Side chain changes in a minibinder against a Myroides protein

The starting design was a minibinder of 68 residues that laid two helices and nearby loops against a mostly helical face of its target, the 23S rRNA-intervening sequence protein from Myroides. All structures and outcomes described here were computed, and none was measured in an assay.

Target sequence: MLKKEPKKTLEAWEKAMDLVTYLYKESVVDQSSDHADLIAHIRERVLKIPLSIELSTFENCILSDQLESTRRECALLHTCLMLAKDLGVLEEEIIDTLIERIETVNELVSGLIEEEENEWDKLLLRI

Starting design: SLEDFSPEEQRKLGAKHILFAVRWIERKKPELSPEEVEAQIEIIRDLAKLLPNIDPDFVEEVIDEVLN

The binder's first helix set H17, F20, A21 and W24 against a patch that included target W13, M17 and E54. Its second helix ran from Q40, E42, I43 and D46, around target T21 and Y24, to L47 and L50, both against the target's own L47. Binder L2, F5 and L13 met target L55, C61 and F58, respectively. Each new design was compared with the baseline, meaning the best design so far.

F20L, in the binder's first helix, was predicted to be harmless. The phenylalanine had touched target L10, W13 and E54, whereas leucine reached only W13. The ring's wider reach seemed dispensable, but with nothing gained, the baseline stood.

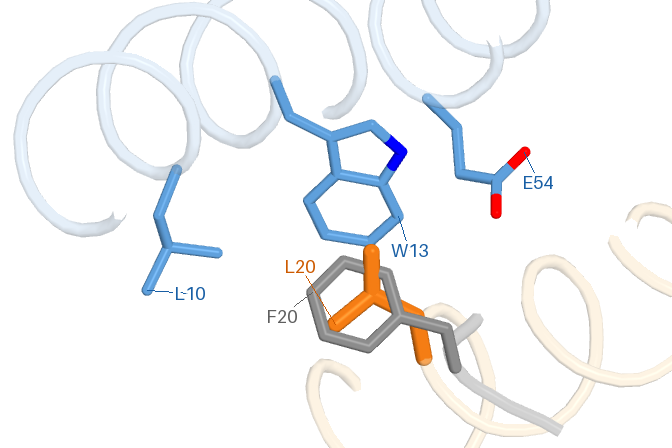
F20L is shown with the old side chain in gray, the new one in orange, and target L10, W13 and E54 in blue. Here and below, any dashes link polar atoms that lie close in one sampled model; some don't hold up in repeat predictions, and the text doesn't count them.

L13D, earlier in that helix, left predicted binding about the same. Aspartate lay against target F58 as leucine had, which suggested a site exposed enough to accept a charge.

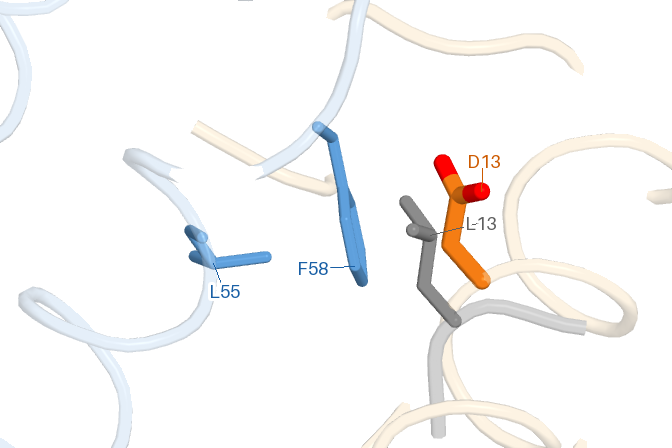
L13D is shown beside target L55 and F58.

Q40Y, in the second helix, was predicted to impair binding. Tyrosine replaced a hydrogen bond to target T21 with simple packing, and binder I43 lost contact with that threonine. A slim amide probably suited the threonine hydroxyl better than a bulky ring did.

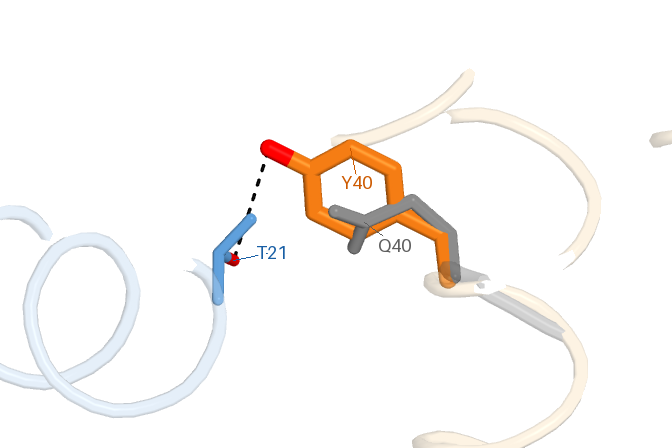
Q40Y is shown with target T21.

The design with L50Y, farther along the second helix, was inferior by the score. Both side chains rested on target E44 and L47, so the contacts did not explain the loss.

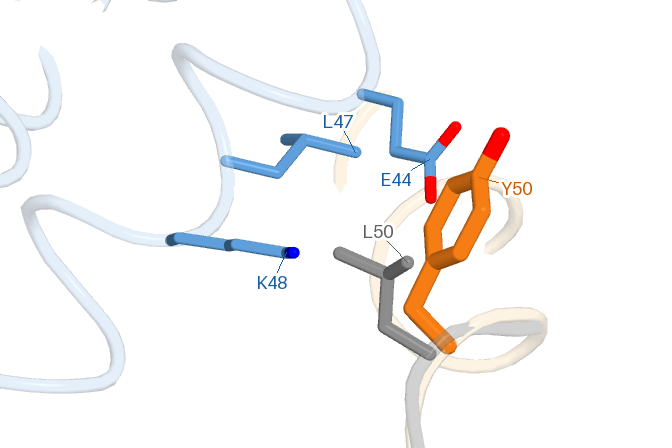
L50Y appears beside target E44, L47 and K48.

L47M, also in the second helix, was predicted to improve binding and entered the baseline. Leucine had touched only target L47, while methionine also reached target M17, P50 and L51. Its longer, flexible chain probably fitted this nonpolar patch more fully. Other contacts shifted too, including a new hydrogen bond from binder W24 to target E14.

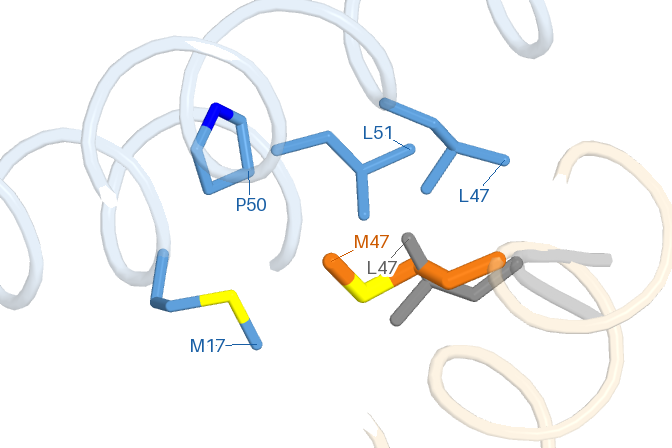
L47M is shown among target M17, L47, P50 and L51.

With W24N in the first helix, the design was expected to be a far weaker binder. Tryptophan had covered target W13, E14 and M17 and hydrogen bonded to E14, but asparagine kept only W13. A new salt bridge from binder R27 to target E14 evidently could not make up for the broad ring.

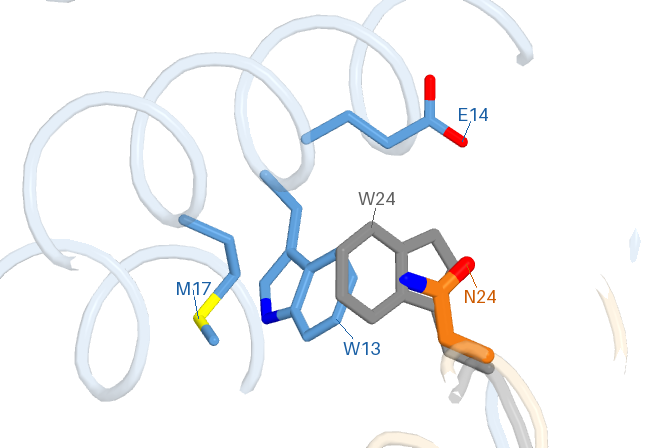
W24N is shown facing target W13, E14 and M17.

I25A, at the next position, was predicted to be helpful and joined L47M in the baseline. Neither residue made steady contact with the target, so the effect was presumably indirect, perhaps through how the binder's helices settled together. Among the shifts, binder H17 gained a backbone hydrogen bond with target E54 and binder E42 a salt bridge with target R43, while binder W24 lost its hold on target E14.

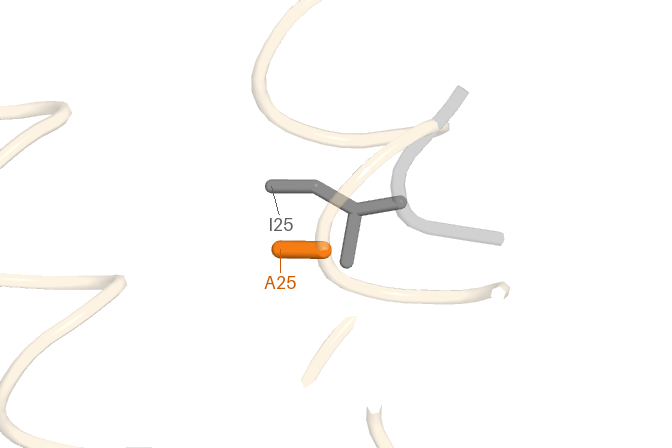
I25A is shown with no target residue near enough to draw.

L13I was level with the new baseline by the score. Isoleucine kept leucine's contacts with target L55 and F58, again suggesting a tolerant position.

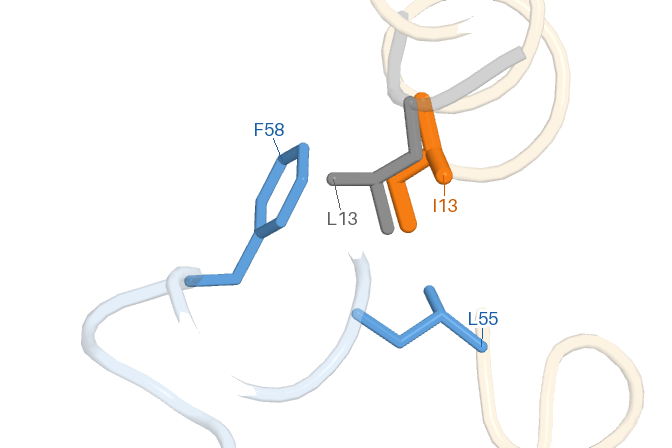
L13I appears next to target L55 and F58.

A21W, in the first helix, left the design about as likely to bind, by the model. Alanine had only grazed target W13 and M17, whereas tryptophan lay against target E54 and hydrogen bonded to it. The binder shifted its pose, and its H17 lost the backbone bond with E54, so gains and losses may have cancelled.

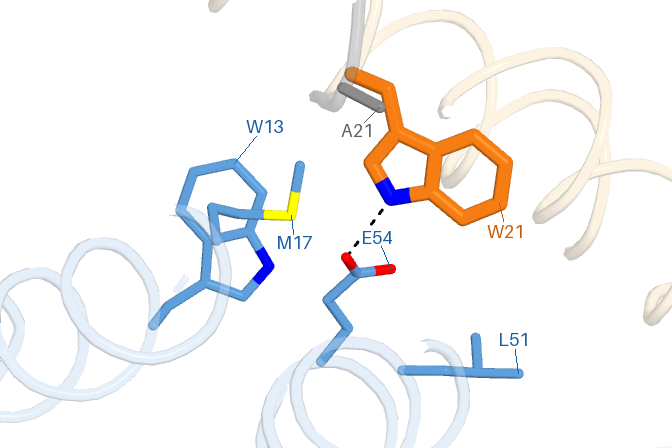
A21W is shown among target W13, M17, L51 and E54.

F5V, in the binder's opening loop, was predicted to be harmful. Phenylalanine had spanned target F58 and C61, but valine reached only F58. It was probably too small to cover this target loop.

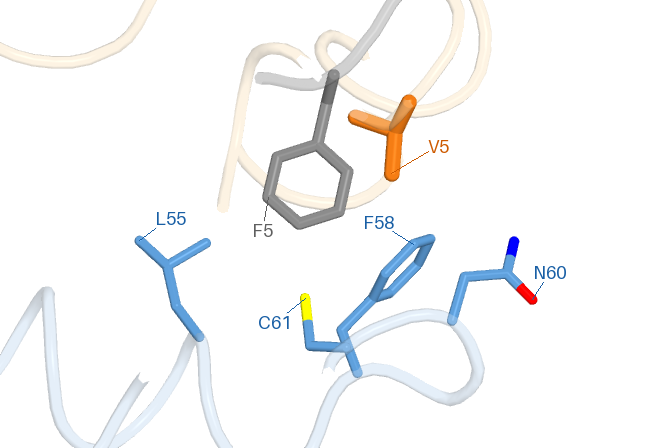
F5V is shown near target L55, F58, N60 and C61.

E9L, in the first helix, made little difference to predicted binding. Leucine settled against target F58, which glutamate had scarcely reached, but binder L13 lost target L55. The added nonpolar contact brought no net benefit.

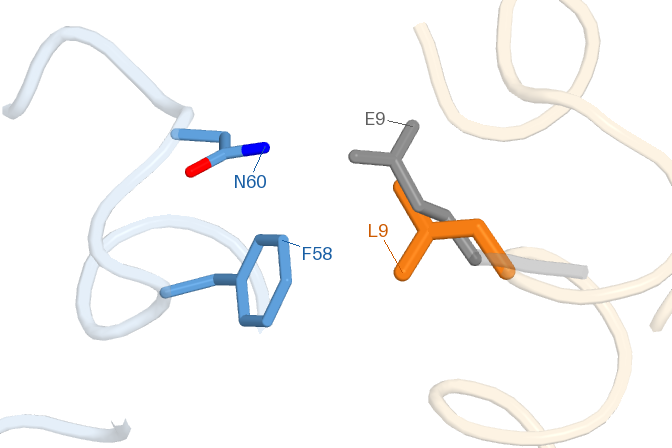
E9L appears with target F58 and N60.

The design with L50Q was superior by the score and became the baseline, keeping I25A and L47M. Leucine had rested on target E44 and L47. Glutamine stayed against L47 and formed a hydrogen bond to the backbone of E44. That pairing of packing with a polar tip likely explained the gain, although binder H17 and L51 lost contacts elsewhere.

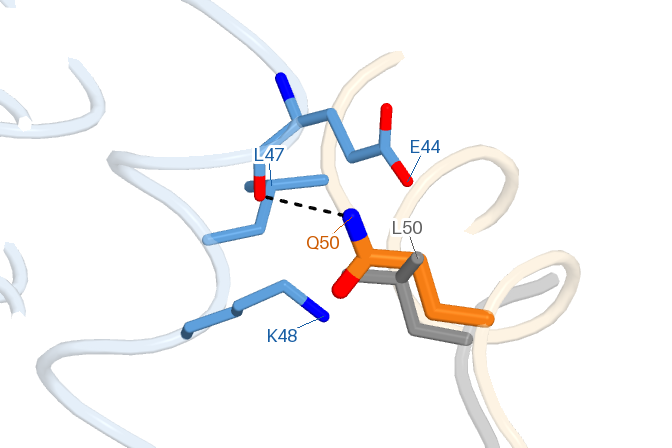
L50Q is shown beside target E44, L47 and K48.

F5I made the design less likely to bind, by the model. In this baseline the phenylalanine lay against target L55, F58 and C61, all of which isoleucine merely brushed. A branched nonpolar chain seemed a poor substitute for the flat ring.

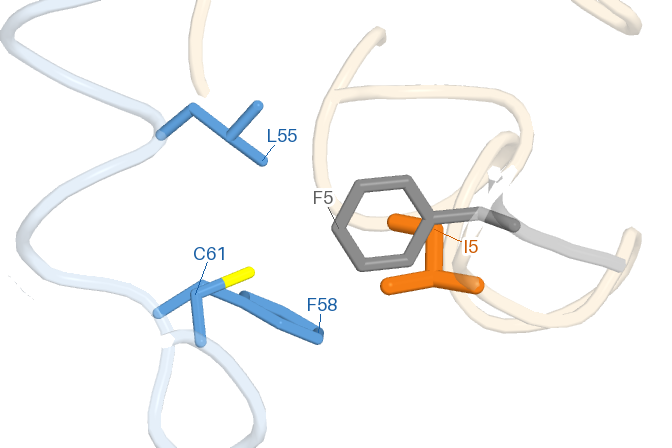
F5I is shown with target L55, F58 and C61.

W24I was predicted to impair binding severely. Tryptophan had covered target W13, M17 and D18, while isoleucine touched W13 and E14. New polar contacts, from binder K16 to target T57 and binder K28 to target D18, did not compensate. Taken with W24N, this suggested that the site needed tryptophan's size and shape.

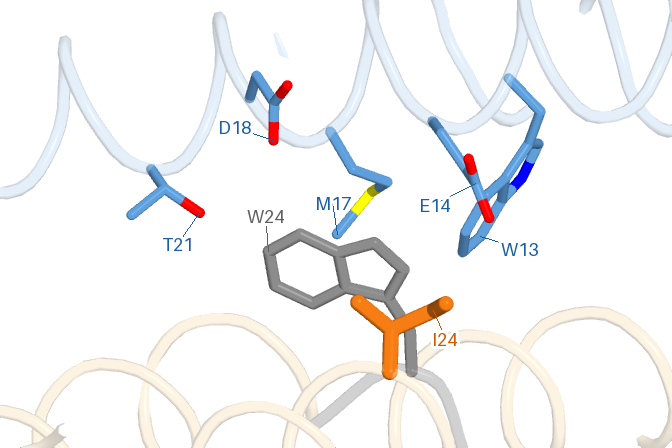
W24I appears among target W13, E14, M17, D18 and T21.

E42M, in the second helix, was predicted to be harmless. Methionine stayed against target Y24 but gave up the salt bridge with target R43. That bridge apparently added little, as is common for charge pairs exposed to water.

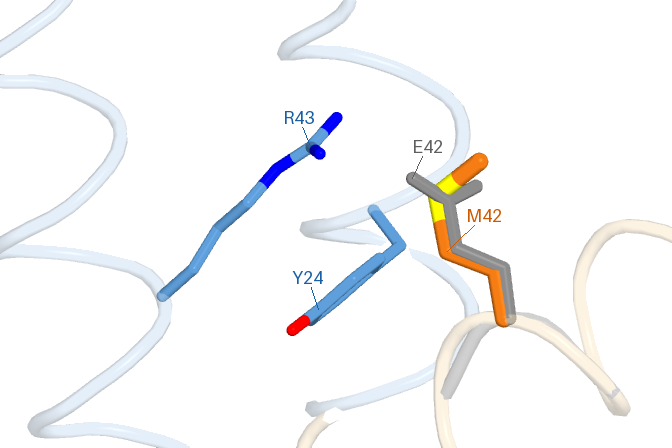
E42M is shown beside target Y24 and R43.

With S1L at the binder's amino terminus, the design was expected to bind about as well as the baseline. Serine had skimmed target L55 and Q66, whereas leucine met target K48, L51 and S52. A chain end may have been too mobile to profit from them.

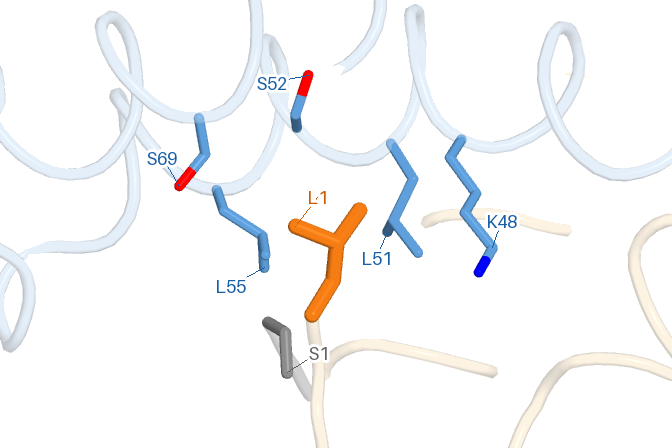
S1L is shown near target K48, L51, S52 and L55.

Q50V gave a design expected to be a weaker binder. Valine lost both the hydrogen bond to the backbone of target E44 and the contact with target L47, keeping only a faint touch on E44. This supported the idea that glutamine's reach and amide mattered.

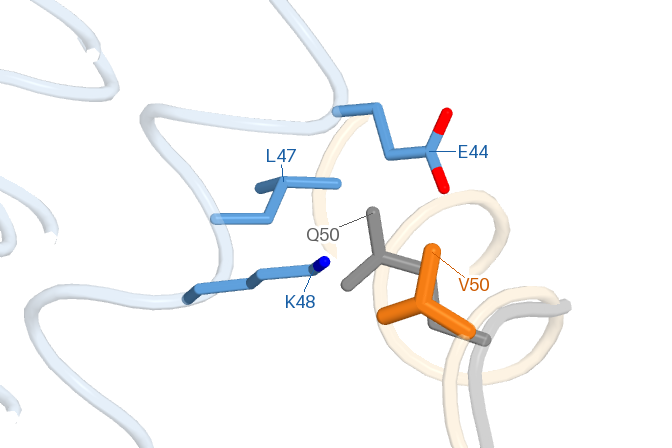
Q50V appears with target E44, L47 and K48.

A21E made the design far less likely to bind, by the model. Alanine had lightly touched target M17, but the variant could not be placed reliably, so its contacts were unknown. Since tryptophan had been tolerated here, a negative charge near target M17 and E54 was a likelier cause than size.

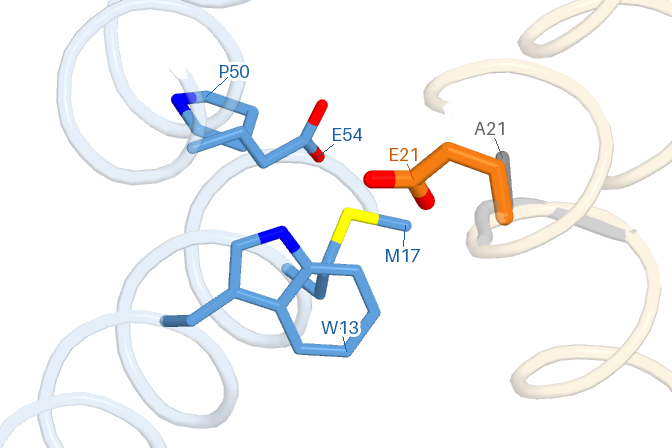
A21E is shown laid onto the earlier design's pose, with target W13, M17, P50 and E54.

F5M was inferior by the score. Methionine kept target F58 but lost L55 and C61, and a new hydrogen bond from binder E9 to target N60 did not offset this. Like valine and isoleucine, it apparently could not match the ring's coverage.

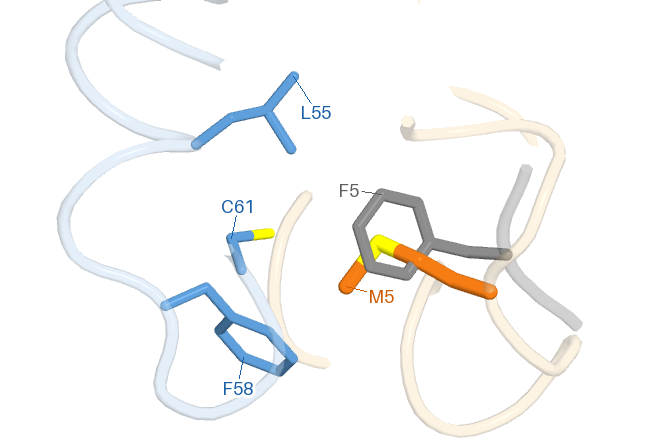
F5M is shown beside target L55, F58 and C61.

The best design overall carried I25A, L47M and L50Q. It was far superior to the start by the score, and its interface was predicted with confidence.

Final design: SLEDFSPEEQRKLGAKHILFAVRWAERKKPELSPEEVEAQIEIIRDMAKQLPNIDPDFVEEVIDEVLN

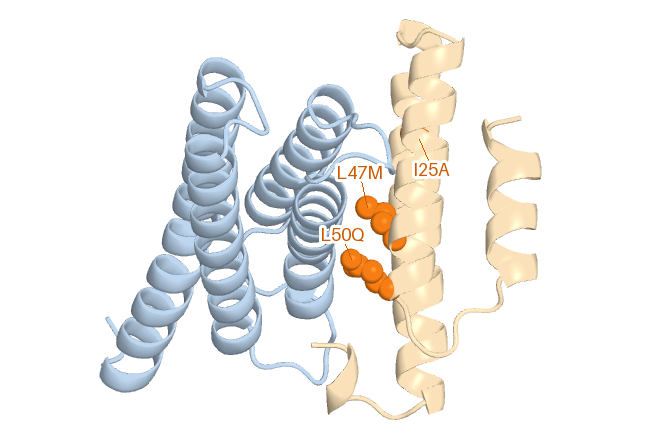
The whole final complex is shown with the target in pale blue, the binder in pale orange, and side chains that differ from the start as orange spheres.

Against this target, the predictions favored aromatic anchors on the binder: tryptophan at 24 over target W13 and M17, and phenylalanine at 5 across target L55, F58 and C61. In the second helix they favored methionine at 47 against target M17 and L47, with glutamines at 40 and 50 hydrogen bonding to target T21 and the backbone of target E44. Alanine was preferred to isoleucine at binder position 25, away from direct contact. Binder positions 1, 9, 13, 20 and 42 accepted the changes tried without benefit. The predictions argued against tyrosine at 40 or 50, valine at 50 and loss of the ring at 5, and most strongly against a smaller residue at 24 or glutamate at 21.